A tyrosine set in a loop full of aspartates and glutamates is the most distinctive residue of this site on a DUF4259 domain-containing protein. Its aromatic ring offers a nonpolar surface in otherwise acidic surroundings, and a 71-residue minibinder faces it with its second and third helices. All structures and binding effects described here are computed predictions, and none is an experimental finding.

Target sequence: MGTWDFGPFDNDTAADWSGELNDAEPGRRVELIREALTAAANEDEYLDSDYACEAIAAAAVVASQLPGGPAITTSYGPDFLVQGGTIDLPDDLPELALQALARVAGEDSEWRDLWEDSFGKALRALEPIRAALEEAL

Starting binder sequence: SALTPDQRAVVERNRERLLTMDKEQRKALAASELKKYRQAGDWDMYEAVRLFFRQEFPKIKARREAREAAQ

Folding the sequences together gives this model.
Amino acid sequence: MGTWDFGPFDNDTAADWSGELNDAEPGRRVELIREALTAAANEDEYLDSDYACEAIAAAAVVASQLPGGPAITTSYGPDFLVQGGTIDLPDDLPELALQALARVAGEDSEWRDLWEDSFGKALRALEPIRAALEEAL
Amino acid sequence: SALTPDQRAVVERNRERLLTMDKEQRKALAASELKKYRQAGDWDMYEAVRLFFRQEFPKIKARREAREAAQ
């Protein structure tokens, strides 16, 4: 697994998704975010870690646009956001992102299973994102 | 790319197992098969099996939904 730390962009899948978001036409970015969140939130079978990592990255993007949300400063995040840009997101995305994060951290999730004993640390790394999203409800 | 003979055997065995499983059984199978290869450190097999389940679960879901719509 191409993962080097606990942050939302600290894996190859999230970094690749960030590049895809950055390279997309601006009018397509909201749909890419929604698609990533929906793929995880709606998975009622075994959730693949690539979909989970994309959903976590998308949730981090949503949170970064909220008051008090963690800024995206890692070079593995979408360049336009790392450079201080913004994106106007629909008001329903914070709730969808929370649903996606709950699904990723729940049972039948490859992302959860891969962490094994480190799951607690991985979950704590998501807490600033989750808290910002919750506050926006 | 192309599966090795051993990878193909594992994939085909799991394809047969899935034919008779319900949702809870499929989720348990995926988790247990991936855990087996992860714990063995066999990352090539792990990836082959992971991609197999990623491709097959949507097909199974689509066939189930089509059957239910025809009731």

In the starting model, the binder's A30, A31, L34 and F57 gather around that tyrosine, target Y46. The binder's K23, R26, K27, R38, R50, R54, K61 and R64 form salt bridges with the surrounding carboxylates. The binder also has a Y46 of its own, which hydrogen-bonds to target E110. Each round mutates the best binder so far, called the reference, and is judged against it.

Round 1 makes A2P near the binder's N-terminus, where the alanine has no lasting contact with the target. The change is predicted to leave affinity about the same, and it is not kept. The proline also stays clear of the target, which probably explains the indifference.

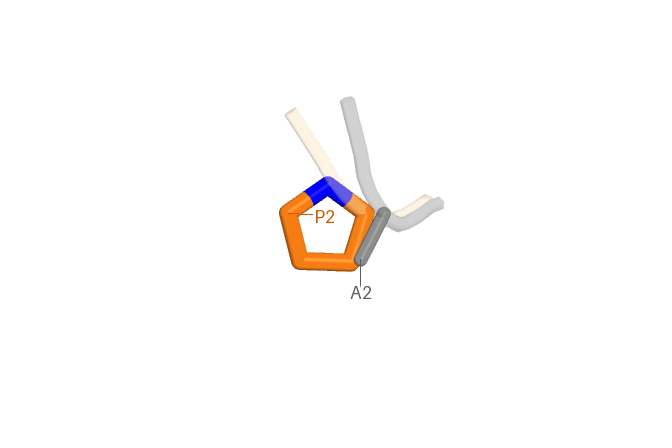
Close-up of A2P, with the old side chain gray and the new one orange; target residues, blue in these views, are too distant here to be drawn. Only one of the repeated predictions is pictured each time, with dashes for its possible hydrogen bonds; the text follows the consensus of the predictions, so the two can differ.

Round 2 makes R50N in helix 3, replacing an arginine that forms salt bridges with target D48 and D50 and lies against E110. If R50N is introduced, binding is expected to weaken greatly. The variant cannot be placed reliably on the target. A short, neutral asparagine presumably lacks both the reach and the charge that this acidic cluster calls for.

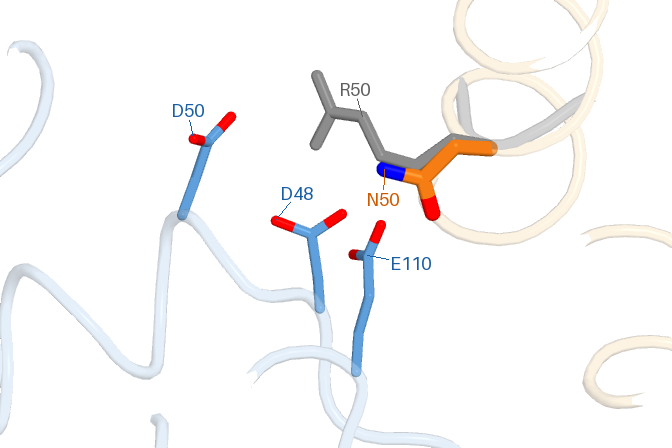
R50N overlaid on the reference pose, with target D48, D50 and E110.

Round 3 makes K23M/A31I in helix 2. K23 rests against target D44 and pairs with its charge, while A31 touches target Y46. The variant is predicted to be strongly affinity-lowering, and no dependable bound arrangement emerges. The lost charge or a branched side chain beside the ring could be responsible, but their effects cannot be separated.

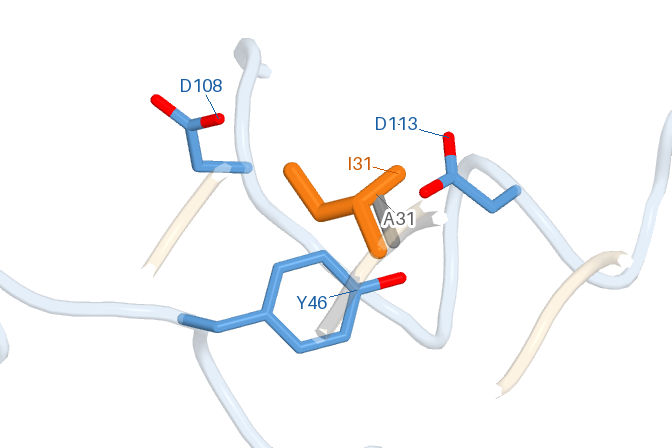
A31I overlaid on the reference pose, with target Y46, D108 and D113.

Round 4 makes A2P/Q55E, changing the N-terminal loop and helix 3 at positions that have no steady partner on the target. The change increases the binder's predicted affinity, and this variant becomes the reference. Neither new residue engages the target, so the contacts do not explain the gain. Since A2P alone is neutral, Q55E is the likelier source, either by itself or together with the proline.

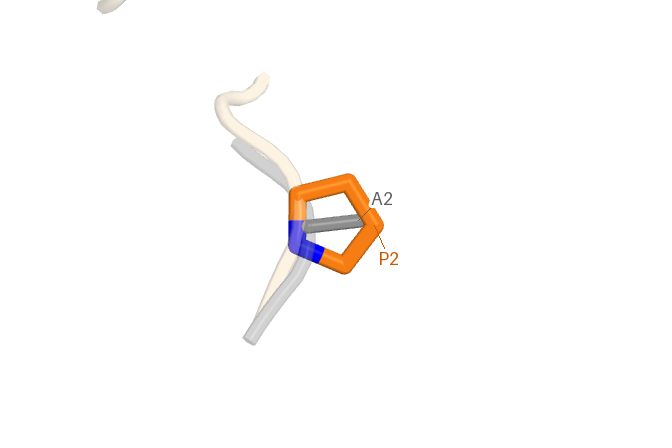
Close-up of A2P, with no target residue near enough to be drawn.

Round 5 makes L19K/K23Q. L19, in helix 1, has no regular target contact, and K23 is the lysine paired with target D44. With both mutations introduced, modelled binding improves, and both pass into the reference. K19 stays out of the interface, while Q23 still lies against D44 and now hydrogen-bonds to its backbone. A neutral amide thus appears able to stand in for the salt bridge, although the gain cannot be assigned to either mutation alone.

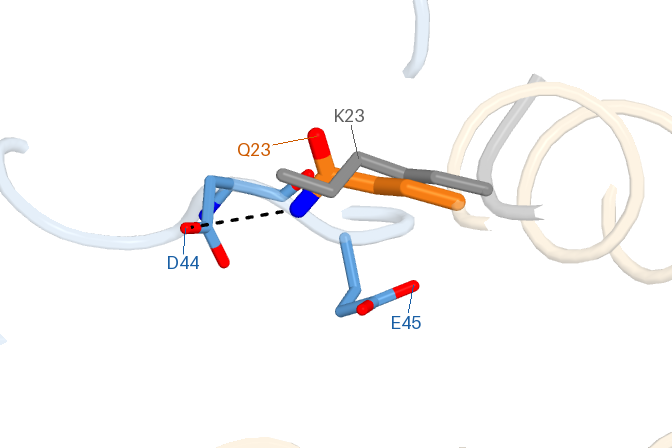
Close-up of K23Q, with target D44 and E45.

Round 6 makes Q23H/A31S, replacing the glutamine at the backbone of target D44 and the alanine on target Y46. The prediction classes this variant as strongly affinity-lowering. H23 keeps the D44 contacts and adds packing and a hydrogen bond to target E45, whereas S31 only grazes target Y46 and D113. Poorer nonpolar contact with the ring is a plausible cause, though the histidine may also carry a cost.

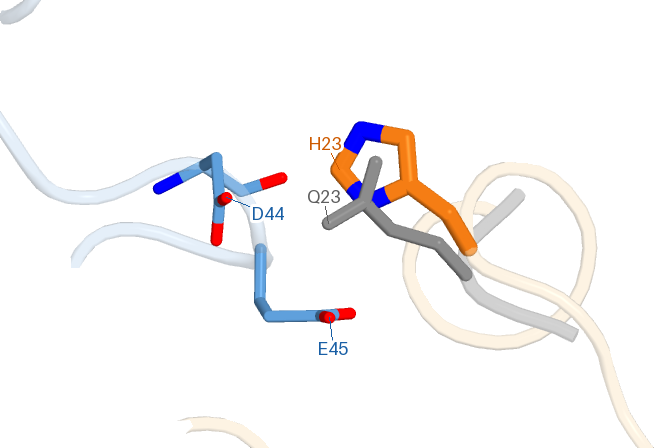
Close-up of Q23H, with target D44 and E45.

Round 7 makes A31K/K61R. A31 touches target Y46, and K61, in the current reference, hydrogen-bonds to the backbone of target N42. The change does not appreciably alter computed affinity, so the reference stands. K31 still lies against the tyrosine, probably through its methylene groups, and R61 forms a salt bridge with target E43. Elsewhere, binder R54 loses its bridge to target D48, and binder E24 no longer sits near the like charge of target D108. These gains and losses may roughly cancel.

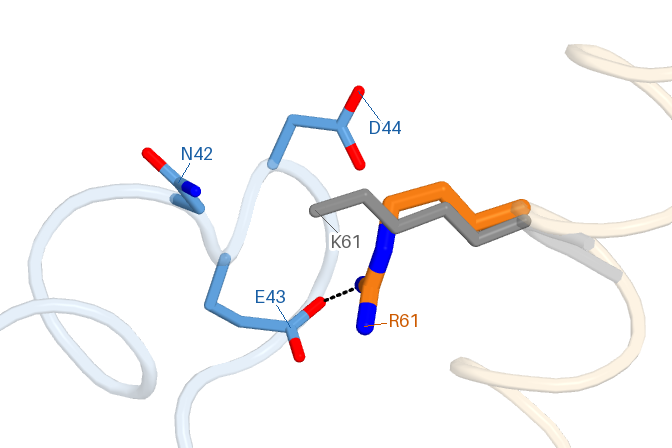
Close-up of K61R, with target N42, E43 and D44.

Round 8 makes A31K/R54Y. Besides the alanine on target Y46, it replaces an arginine that pairs with target D48 and D50 and leans on D48 and Y51. If these mutations are introduced, binding is predicted to weaken sharply. The binder shifts, with Y54 against target Y46 and D48 and hydrogen-bonded to E110, and K31 touching target Y46 and pairing with D108. Other salt bridges appear, but binder Q23 leaves target D44. Because A31K is tolerated alongside K61R, suspicion falls mainly on the loss of the arginine from the aspartates.

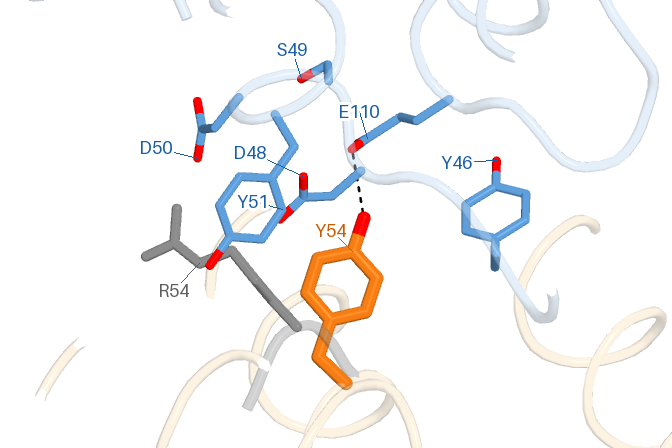
Close-up of R54Y, with target Y46, D48, D50, Y51 and E110.

Round 9 makes R26M/R50N. R26 forms a salt bridge with target E45, and R50 engages target D48, D50 and E110. The variant is modelled as strongly affinity-lowering, and its position on the target is uncertain. R50N is already damaging by itself in round 2 and could account for the result, so little can be inferred about R26M.

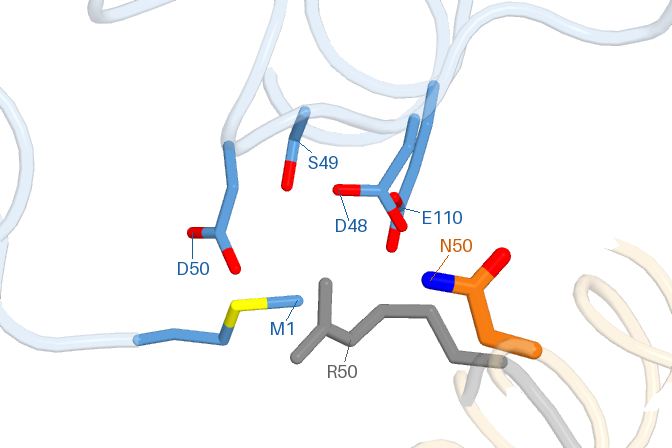
R50N overlaid on the reference pose, with target D48, S49, D50 and E110.

Round 10 makes F57N in helix 3, where the phenylalanine lies across target E45 and Y46. The change greatly decreases the binder's predicted affinity. N57 hydrogen-bonds to target E43, but the binder moves, so that its Q23 loses the backbone bond to target D44 and its R54 comes away from target Y51. The broad phenyl ring seems to seat the binder on this loop in a way that a small polar group cannot.

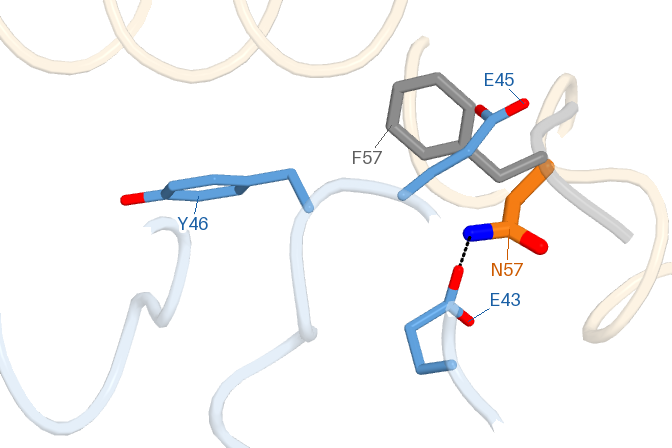
Close-up of F57N, with target E43, E45 and Y46.

Round 11 makes R54M alone, at the arginine that contacts target D48, D50 and Y51. With methionine in its place, binding is expected to be far weaker, and the model finds no trustworthy placement. Methionine is long and flexible but cannot pair with a carboxylate. Together with the tyrosine variant of round 8, this suggests that position 54 needs positive charge as well as bulk.

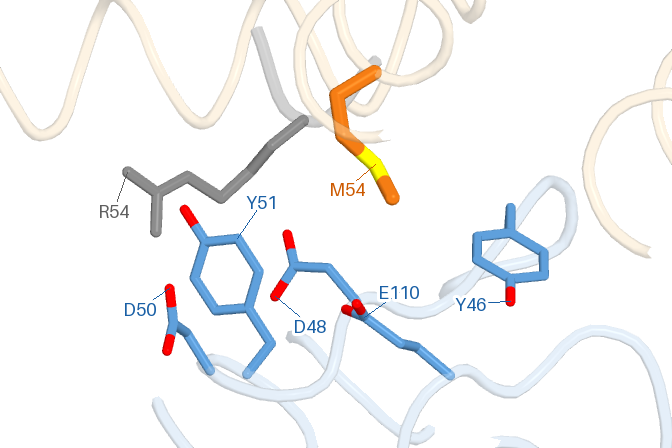
Close-up of R54M, with target Y46, D48, D50, Y51 and E110.

Round 12 makes A30W/A31G, enlarging one alanine that touches target Y46 and removing the side chain of its neighbour, which does the same. The variant is computed to be strongly affinity-lowering. W30 lies against the tyrosine, but G31 hardly reaches it. Although new salt bridges form elsewhere, binder F57 loses target Y46 and binder R54 loses target Y51. The tryptophan may disturb the fit around the ring, and the glycine may leave a gap or loosen the helix.

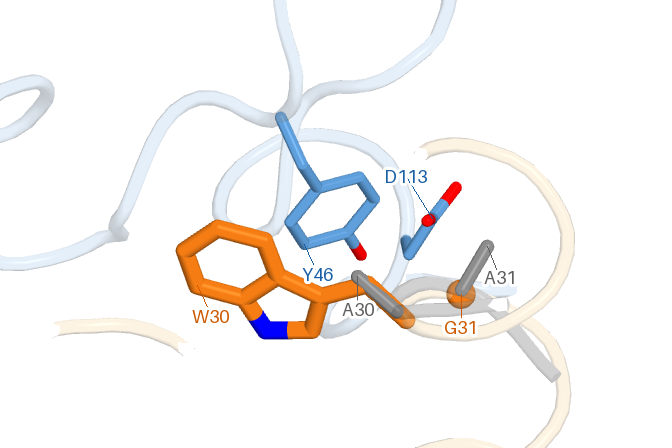
Close-up of A30W/A31G, with target Y46 and D113.

Round 13 makes Q23W/K61N, replacing residues that hydrogen-bond to the target backbone at D44 and N42, respectively. The change lowers modelled affinity by a large margin. No reliable complex is obtained, so the cause remains open: the indole may fit poorly against the loop, or the asparagine may lack the lysine's reach and charge.

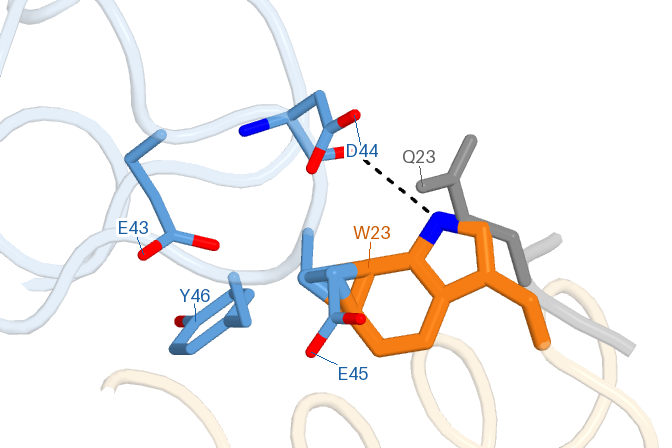
Close-up of Q23W, with target E43, D44, E45 and Y46.

Round 14 makes L34F in helix 2, where the leucine rests on target Y46. If L34F is introduced, binding is predicted to weaken greatly, and the bound geometry becomes uncertain. Both side chains are hydrophobic, so the likely difficulty is shape. A larger, rigid ring may not fit the space that leucine fills beside the tyrosine.

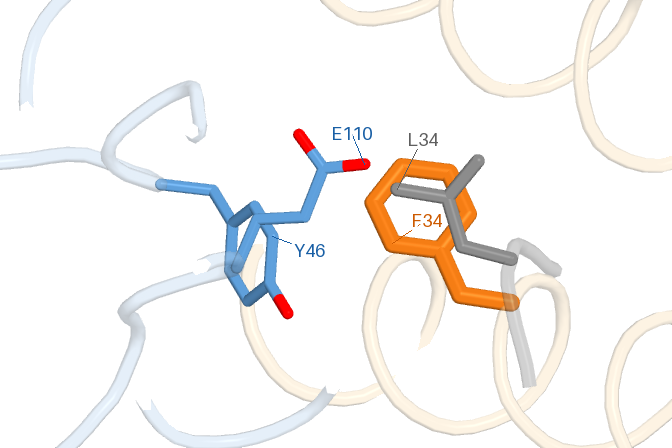
Close-up of L34F, with target Y46 and E110.

Round 15 makes P58A in helix 3, at a proline with no persistent target contact. The variant is predicted to be affinity-enhancing and becomes the reference. A58 does not engage the target either, so direct contacts offer no explanation. Proline lacks the backbone NH used in helical hydrogen bonding, and alanine may therefore steady the helix that presents the binder's R50, R54 and F57.

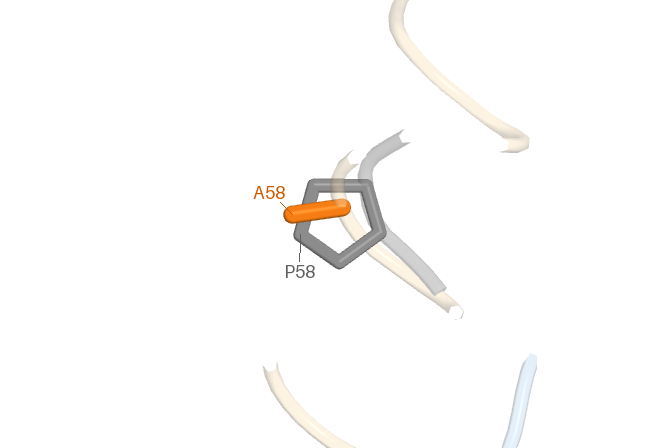
Close-up of P58A, with no target residue near enough to be drawn.

Round 16 makes K27M in helix 2. The lysine lies along target E45 and D108 and forms a salt bridge with the latter. The change sharply decreases computed affinity, leaving no well-defined docking arrangement. Methionine approximates the lysine's nonpolar stem but has no charged tip, which points to the pairing with D108 as the important feature.

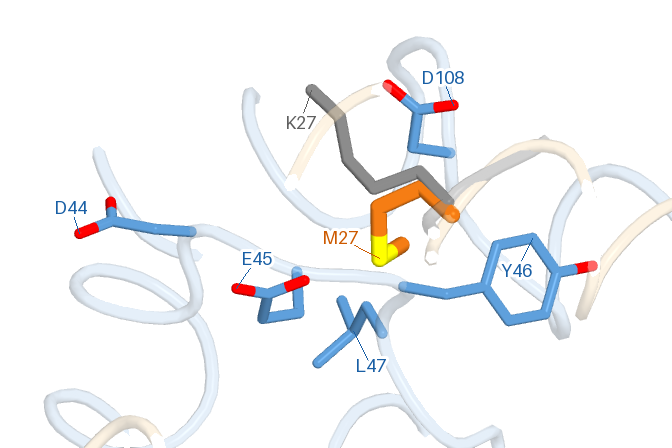
K27M overlaid on the reference pose, with target D44, E45, Y46, L47 and D108.

Round 17 makes K27R/L51Q, changing the same lysine at target E45 and D108 along with a helix 3 leucine that has no steady target contact. With this pair introduced, binding is expected to be much weaker. R27 reproduces the lysine's contacts and Q51 stays off the target, while binder Q23 loses its backbone bond to target D44. These modest differences hardly explain so large a drop. Arginine may fit less well, or L51 may support the binder's own fold.

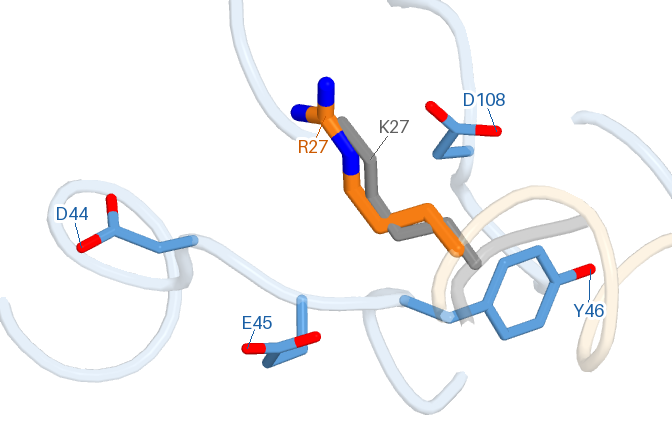
Close-up of K27R, with target D44, E45, Y46 and D108.

Round 18 makes Q23R/R26Y, replacing the glutamine on target D44 and the arginine paired with target E45. The prediction marks this variant as strongly affinity-lowering. R23 keeps the backbone bond and forms salt bridges with D44 and E45, and Y26 lies against E45 and hydrogen-bonds to it. However, binder A30 and A31 both lose contact with target Y46. The new polar contacts may come at the expense of packing on the ring, though neither mutation can be singled out.

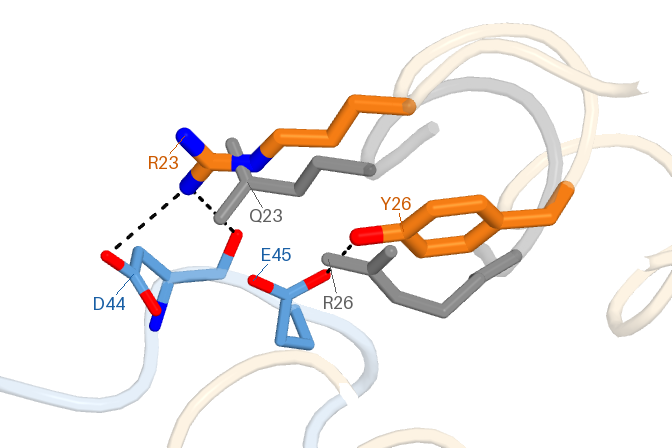
Close-up of Q23R/R26Y, with target D44 and E45.

The best design overall is the reference from round 15, which carries A2P/L19K/K23Q/Q55E/P58A. It is predicted to bind far better than the starting binder, and its interface is modelled with confidence. Of its mutated residues, only Q23 is in steady contact with the target.

Final binder sequence: SPLTPDQRAVVERNRERLKTMDQEQRKALAASELKKYRQAGDWDMYEAVRLFFREEFAKIKARREAREAAQ

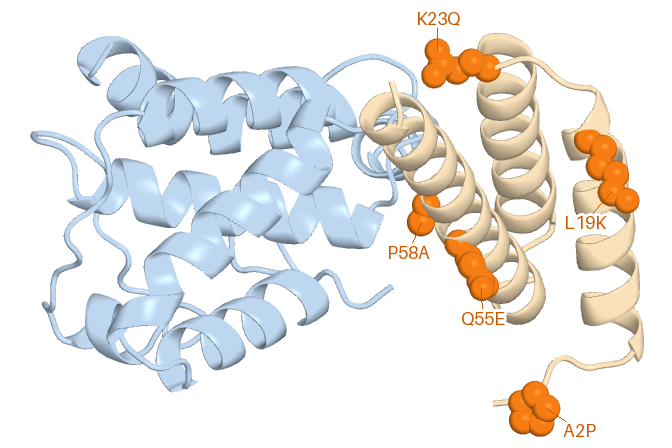
The whole final complex, with the target pale blue, the binder pale orange and the side chains that differ from the start shown as orange spheres.

Against this target, the predictions favor a close nonpolar fit around target Y46, bordered by well-placed positive charges. The binder supplies that fit with alanines at 30 and 31, leucine at 34 and phenylalanine at 57, although lysine at 31 is tolerated in one pairing. The best-supported charges are the binder's R50 and R54, facing target D48 and D50, and its K27, facing target D108. Binder R26, R38 and R64 add further salt bridges but are not tested individually. At position 23, a neutral glutamine that reaches the backbone of target D44 serves well.

The predictions disfavor neutral replacements at binder positions 27, 50 and 54, phenylalanine at 34 and a small polar residue at 57. Added hydrogen bonds and salt bridges do not rescue the variants that loosen the packing on the target's tyrosine. With that core preserved, the modelled gains come from variants that also change residues outside the interface, such as the replacement of a proline within a binding helix by alanine.